Scientist: The target is FliN, a flagellar motor switch protein from Alphaproteobacteria.

Target sequence: MNAVTPGGLEAAQELGAFGAITVRLSVEVGAVRLTLREVLGLEVGTVHVLDRRVDAPVDVLVNERLIARGEIVTIGDRFGVKLTEIVAQGPT

Starting binder: DYLVAEIDAASSAARVRKMLDNGDESFDATARLLLADGSLVNAVARLRREDGDDEITMSVFLPPS

In silico complex, binder last:
Amino acid sequence: MNAVTPGGLEAAQELGAFGAITVRLSVEVGAVRLTLREVLGLEVGTVHVLDRRVDAPVDVLVNERLIARGEIVTIGDRFGVKLTEIVAQGPT
Amino acid sequence: DYLVAEIDAASSAARVRKMLDNGDESFDATARLLLADGSLVNAVARLRREDGDDEITMSVFLPPS
């Protein structure tokens, strides 16, 4: 019987593995493609415009698979994710 | 407005060279996100090599709590 890890940004980091099961959660806010030259030439102060708008939903992933989307919320001095959509679980 | 990120330049350049030398698929680096209200928050950037091209995808994640 496998333990089910709750959704949320920090669950995998704080809950740890139960028995032999490890679940990694991550919250992706955006991405950008760079050339190798651009990365090797990075300087202090270089900024990158990501592929998401500031008000766009973030992606929640488990073991690099998209499972949900949500909104960033502030919890004290930390950020959390309020889930707004659950993505259907597909085959691997 | 689009999200903007700043990656730690010095450590990232060295890490990219190491990734190329070792044949690693990706690595994580410290980053900062610029939010709509102008504040900067800590984040993690994952830089991953793409097949067939001289391209790296930088994906930006919220840090673990």

All structures and binding effects discussed here are computational predictions, not experimental measurements.

The first step is I7V, in the binder's first strand, where the isoleucine rests against target L42. What does a shorter branch do?

Colleague: Predicted binding is about the same, so the starting sequence remains the working design. Valine gives up L42 and only grazes target T46 and H48, which suggests that this one contact contributes little.

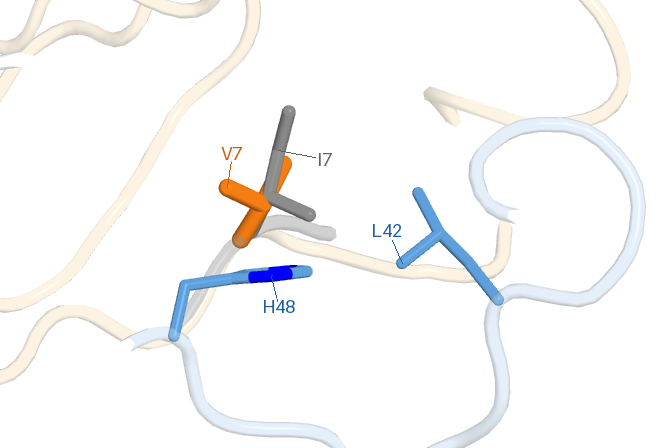
I7V near target L42 and H48, with the old side chain gray, the new one orange and target residues blue. Throughout, dashed lines are the polar contacts of just the one model drawn; the text counts only contacts that most of the models share.

Scientist: Next come Y2N and V16A together. Binder Y2 lies along target V49, R52 and R53, while V16, in the binder's helix, touches target V39 and L40.

Colleague: The calculation has no clear preference, and neither edit is kept. Asparagine retains the tyrosine's neighbors and hydrogen-bonds to the backbone of target L50, while alanine hardly reaches V39 and L40. A gain could be offsetting a loss, or both could be minor.

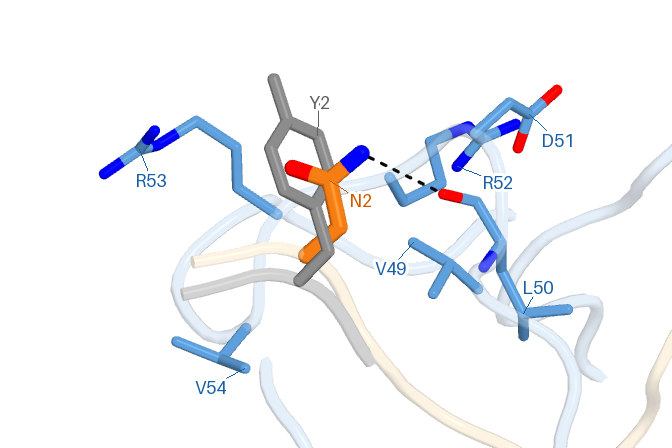
Y2N beside target V49, L50, R52 and R53.

Scientist: What about S59Y, in the binder's fourth strand? The serine only skims target E28, G30 and A31.

Colleague: Expected affinity hardly moves, and serine stays. The ring settles against target A31, a small surface that probably offers little to bury.

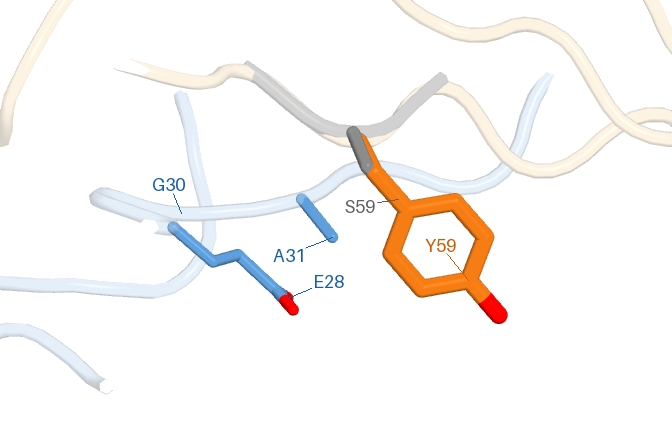
S59Y with target E28, G30 and A31.

Scientist: Binder A5, in the first strand, forms a backbone hydrogen bond with target H48 and touches L50. How does A5Q fare?

Colleague: It is predicted to impair binding, so we keep alanine. Glutamine loses both contacts and meets target G45 instead, while binder L3 loses its packing with L50 and its backbone bond to R52. The longer side chain probably doesn't fit and displaces this stretch of the binder.

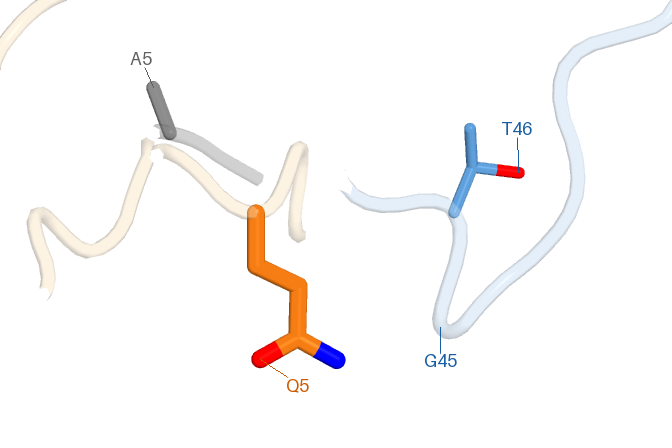
A5Q near target G45 and T46, with the old binder laid onto the new pose.

Scientist: Then L3Y, in the binder's N-terminal loop. Leucine contacts target V29, L50 and V54, and its backbone bonds to L50 and R52.

Colleague: Predicted binding is stronger, and Y3 enters the working design. Tyrosine preserves those contacts and adds packing with target R52, R53 and V58, although binder V60 loses touch with V29. The ring likely fills this largely hydrophobic site more fully, and the arginines' aliphatic stems can lie against it.

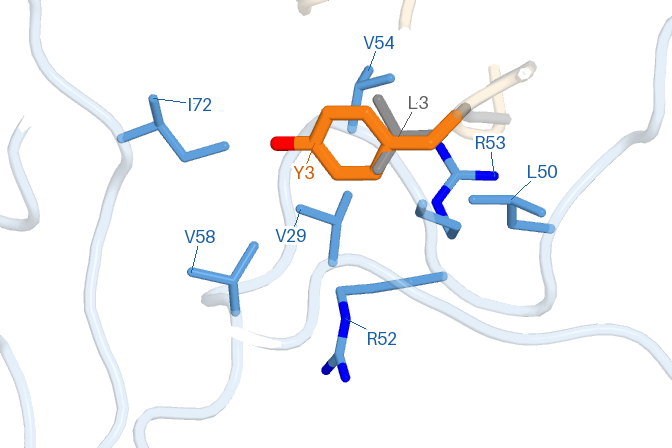
L3Y among target V29, L50, R52, R53, V54 and V58.

Scientist: That V60, in the fourth strand, still touches target L50 and makes backbone bonds with V29 and G30. What happens with V60S?

Colleague: The calculation disfavors it, and valine remains. The backbone bonds survive, but the L50 contact goes. A small polar serine presumably leaves that greasy surface poorly covered.

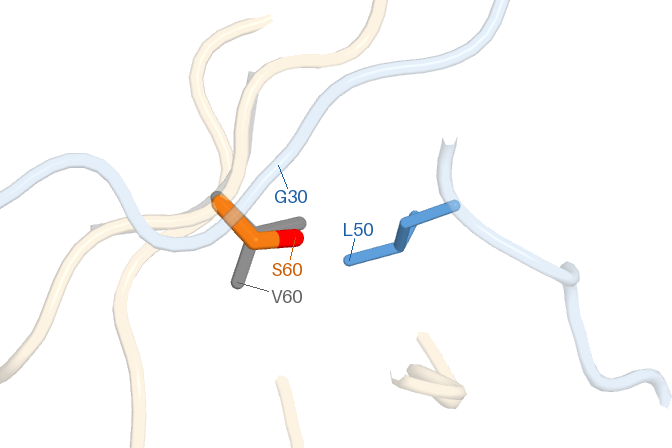
V60S beside target G30 and L50.

Scientist: In the same strand, take E55L with F61Y. Binder E55 forms a salt bridge with target R33, and F61 lies across target S26, V27 and E28.

Colleague: The pair makes no real difference to predicted binding and is set aside. Leucine trades the salt bridge for contact with target T35, and tyrosine covers the same residues as phenylalanine. The salt bridge seems dispensable, at least in this combination.

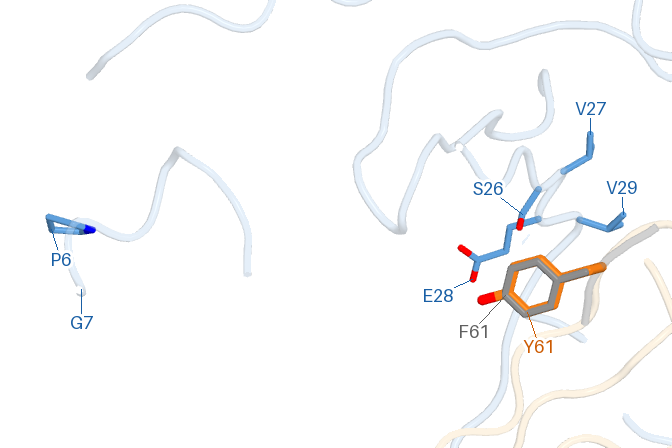
F61Y with target S26, V27 and E28.

Scientist: And D1N with E6R? Binder D1 has a backbone bond to target V54, and E6 hydrogen-bonds to the backbone of target G45.

Colleague: Affinity is expected to stay level, so the working design is unchanged. Asparagine keeps the V54 bond, which needs no particular side chain. Arginine exchanges the G45 bond for packing against G45 and T46. Negative charge at these positions appears unnecessary.

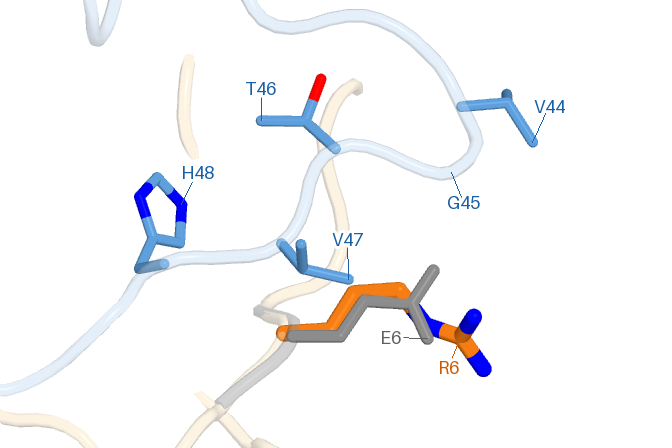
E6R along target G45, T46 and V47.

Scientist: Y3G removes the binder ring that sits among target V29, L50, R52, R53, V54 and V58. What follows?

Colleague: Predicted binding is weaker, and tyrosine stays. Glycine holds the backbone bonds to L50 and R52 but loses all the packing. With tyrosine also preferred over leucine, filling this site seems to matter, though glycine's flexibility may add to the cost.

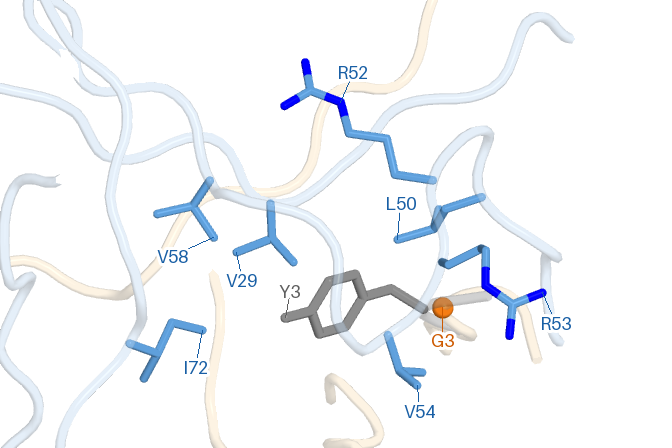
Y3G with target V29, L50, R52, R53, V54 and V58.

Scientist: Next door is V4A. The binder's valine makes only light contact around target H48 and V49.

Colleague: That is neutral in the calculation and isn't adopted. Alanine just brushes target V47 through L50, so there was probably little packing to lose.

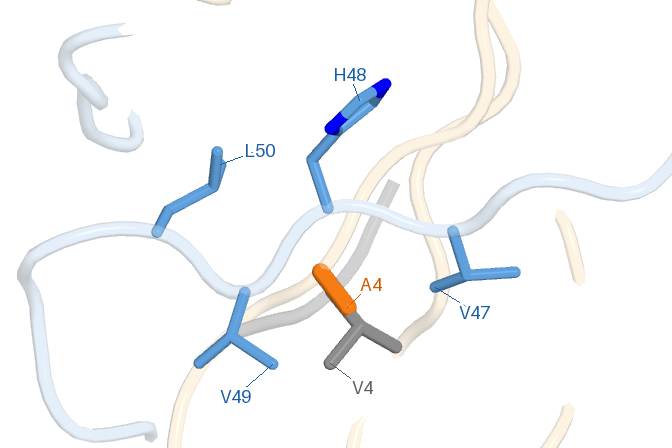
V4A beside target V47, H48, V49 and L50.

Scientist: Now A13K and S65N. A13, in the binder's helix, has no consistent target contact, and S65, at its C-terminus, only grazes target R78.

Colleague: Together they are expected to enhance affinity, and both join the working design. Lysine lies against target L40 and L42 and hydrogen-bonds to the L42 backbone, while asparagine merely skims R78 and F79. Lysine's hydrocarbon stem and amine tip suit such a helix end, but this step cannot apportion the credit.

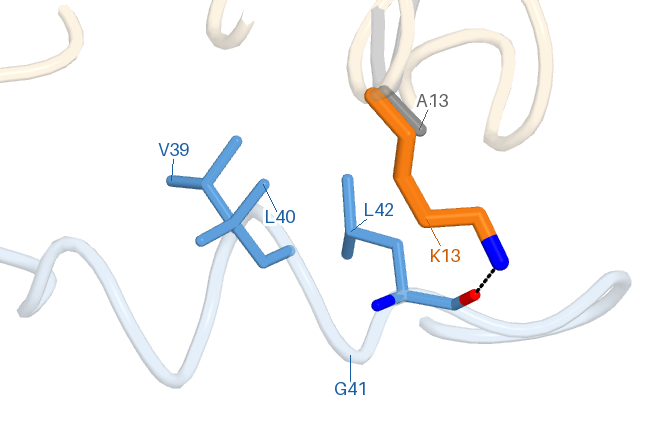
A13K near target V39, L40, G41 and L42.

Scientist: What does E55I do alone? The binder's glutamate both touches target R33 and pairs with its charge.

Colleague: Predicted binding holds steady, and glutamate stays. Isoleucine contacts target R33 and T35 without a salt bridge. Either packing compensates, or the charge pair is worth little, as is common near solvent.

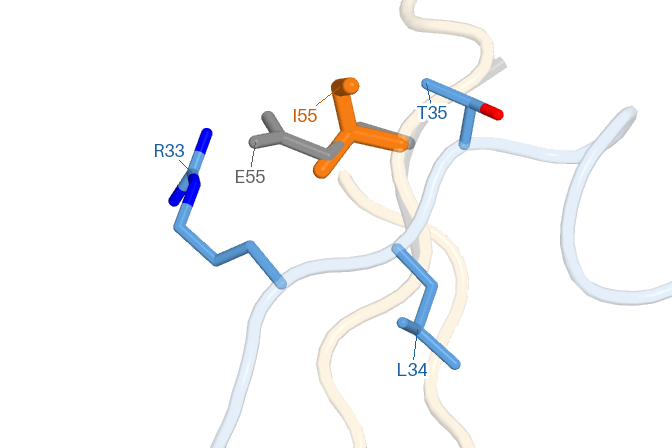
E55I with target R33, L34 and T35.

Scientist: Consider V4K with A9P. Binder V4 currently touches target V47, and A9, in the helix, meets target L42 and E43.

Colleague: This pair is disfavored by the calculation and dropped. Lysine adds target V49 and proline adds V44, but binder E6 loses its bond to G45. Proline's constrained backbone might shift the local fit, although either edit could be responsible.

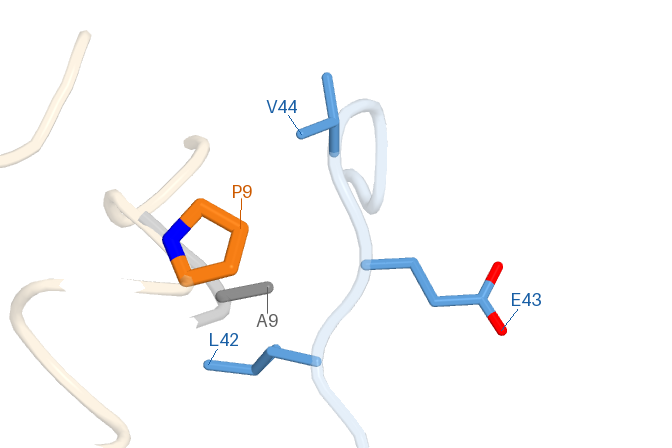
A9P against target L42, E43 and V44.

Scientist: How about E55D, which shortens the binder's salt-bridge partner for target R33?

Colleague: No appreciable change is predicted, so we retain E55. Aspartate keeps both the contact and the salt bridge. The position appears tolerant of acidic and hydrophobic side chains alike.

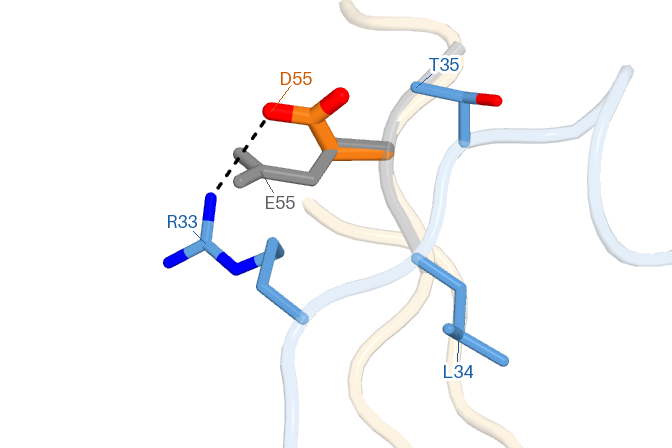
E55D next to target R33, L34 and T35.

Scientist: Then A9I with L47F. Binder A9 sits against target L42 and E43, and L47, in the binder's third strand, touches target V39.

Colleague: They are expected to reduce affinity, and neither is carried forward. Isoleucine also reaches target V44, and phenylalanine still meets V39. However, binder E6 loses its G45 bond, I7 leaves L42, and E55 packs less against R33. Extra bulk at either site may push neighbors out of place.

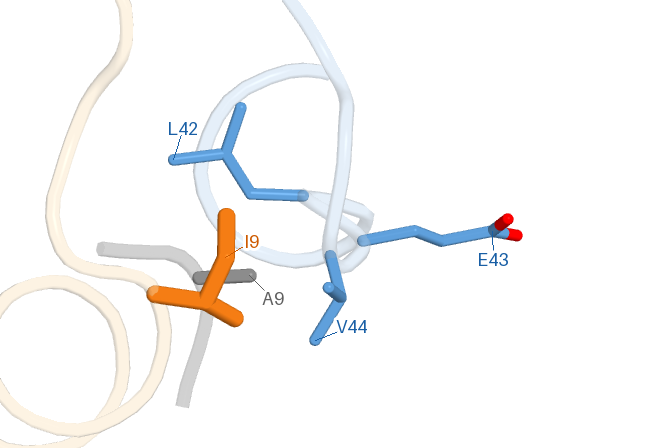
A9I against target L42, E43 and V44.

Scientist: What if V4K comes with E6K? Binder V4 touches target V47, and E6 bonds to the backbone of G45.

Colleague: The calculation puts this about level with the working design, which stands. K4 contacts target V47 and V49, while K6 lies along G45, T46 and V47 without the hydrogen bond. That makes proline the likelier problem in the V4K and A9P pair. It also suggests that losing the G45 bond doesn't itself explain the setbacks involving position 9.

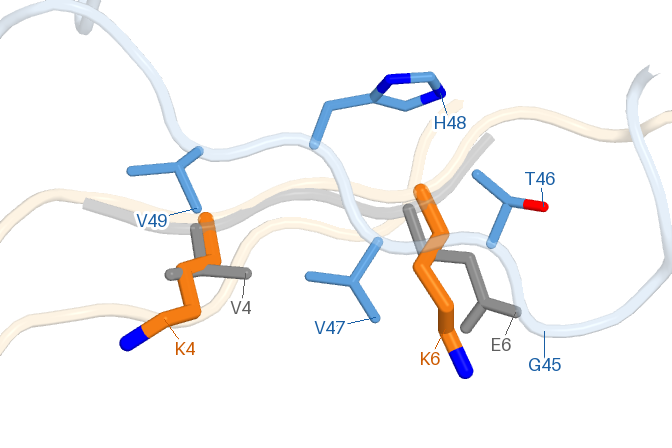
E6K and V4K along target G45 through V49.

Scientist: L62Y is in the loop after the binder's fourth strand. Leucine nestles among target V27, V29 and I72, with a backbone bond to V27.

Colleague: Predicted binding is far weaker, so leucine stays. Tyrosine keeps the backbone bond but abandons all three packing contacts for target F79. Binder V41 and P63 lose F79, and S59 loses a hydrogen bond to target E28. The rigid, polar-tipped ring probably cannot fit the leucine's hydrophobic pocket and disturbs its surroundings.

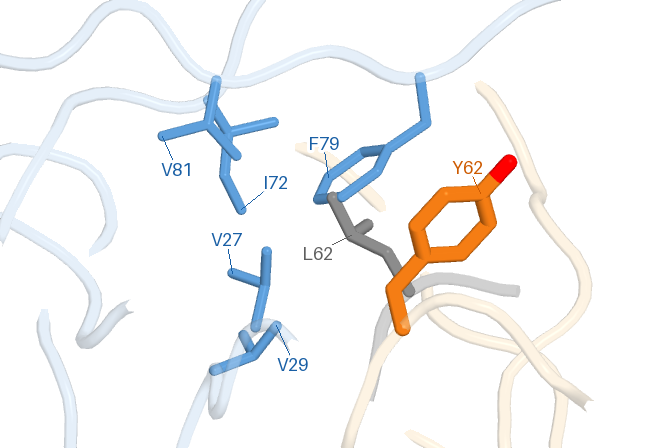
L62Y among target V27, V29, I72 and F79.

Scientist: And K13G? The binder's lysine lies against target L40 and L42 and bonds to the L42 backbone.

Colleague: It is predicted to impair binding, and K13 is retained. Glycine makes no lasting target contact, and binder I56 loses touch with target L36. This supports a role for lysine in the earlier gain, though glycine can also destabilize a helix.

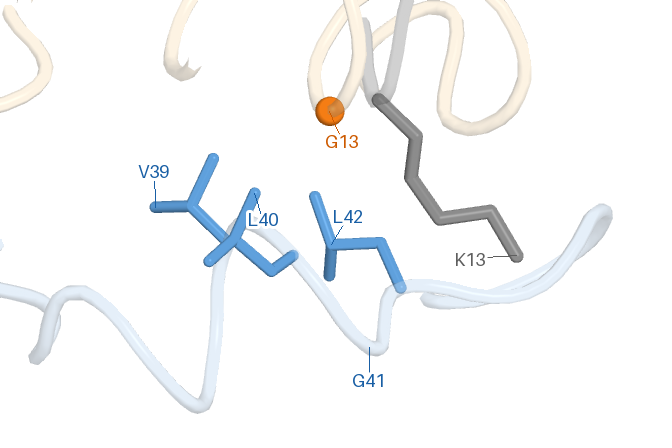
K13G near target V39, L40, G41 and L42.

Scientist: Take F61L with L62H. Binder F61 spans target S26, V27 and E28, and L62 occupies the pocket of V27, V29 and I72.

Colleague: The calculation strongly disfavors them, and both are discarded. The new leucine touches only E28. Histidine keeps V27 and the backbone bond but exchanges V29 and I72 for target F79, and binder S59 again loses its E28 bond. The resemblance to L62Y points toward position 62, though F61L may contribute.

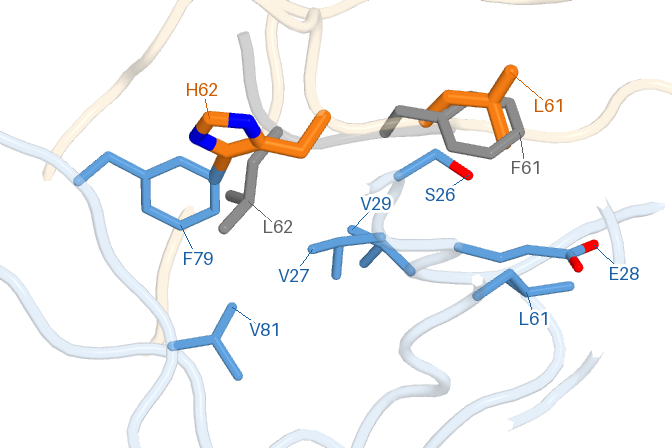
L62H and F61L near target S26, V27, E28, V29 and F79.

Scientist: Which design comes out best overall?

Colleague: The one carrying L3Y, A13K and S65N, which has a confidently modelled interface and is predicted to bind more strongly than the start.

Final sequence: DYYVAEIDAASSKARVRKMLDNGDESFDATARLLLADGSLVNAVARLRREDGDDEITMSVFLPPN

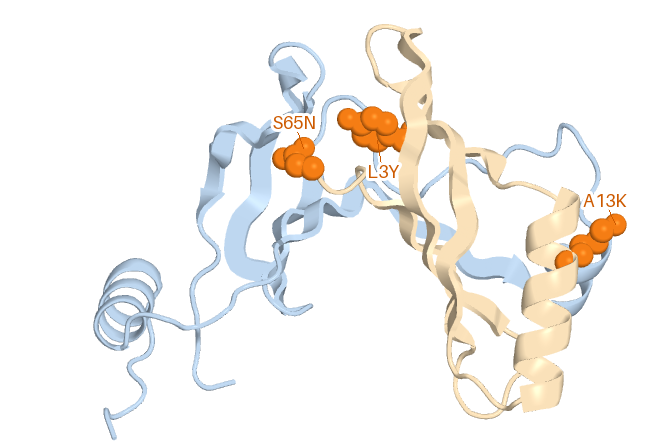
The final complex, with the target pale blue, the binder pale orange and side chains that differ from the start as orange spheres.

Scientist: So what does this target want from a binder?

Colleague: The predictions favor backbone pairing along two target stretches, V27 to L36 and H48 to V54, reinforced by well-fitted hydrophobic side chains. On the binder, that means tyrosine at 3 to fill the site around target V29, L50 and V54, a small alanine at 5, and a nonpolar valine at 60 against target L50. They also favor leucine at 62 for the V27, V29 and I72 pocket, and lysine at 13 to reach target L40 and L42. Binder positions 4, 6, 7, 55 and 59 look more forgiving.

The clearest thing to avoid is a polar ring at 62, followed by glycine at 3 or 13, glutamine at 5 and serine at 60. Proline or added bulk at 9, and phenylalanine at 47, deserve caution, though they appear only in paired edits.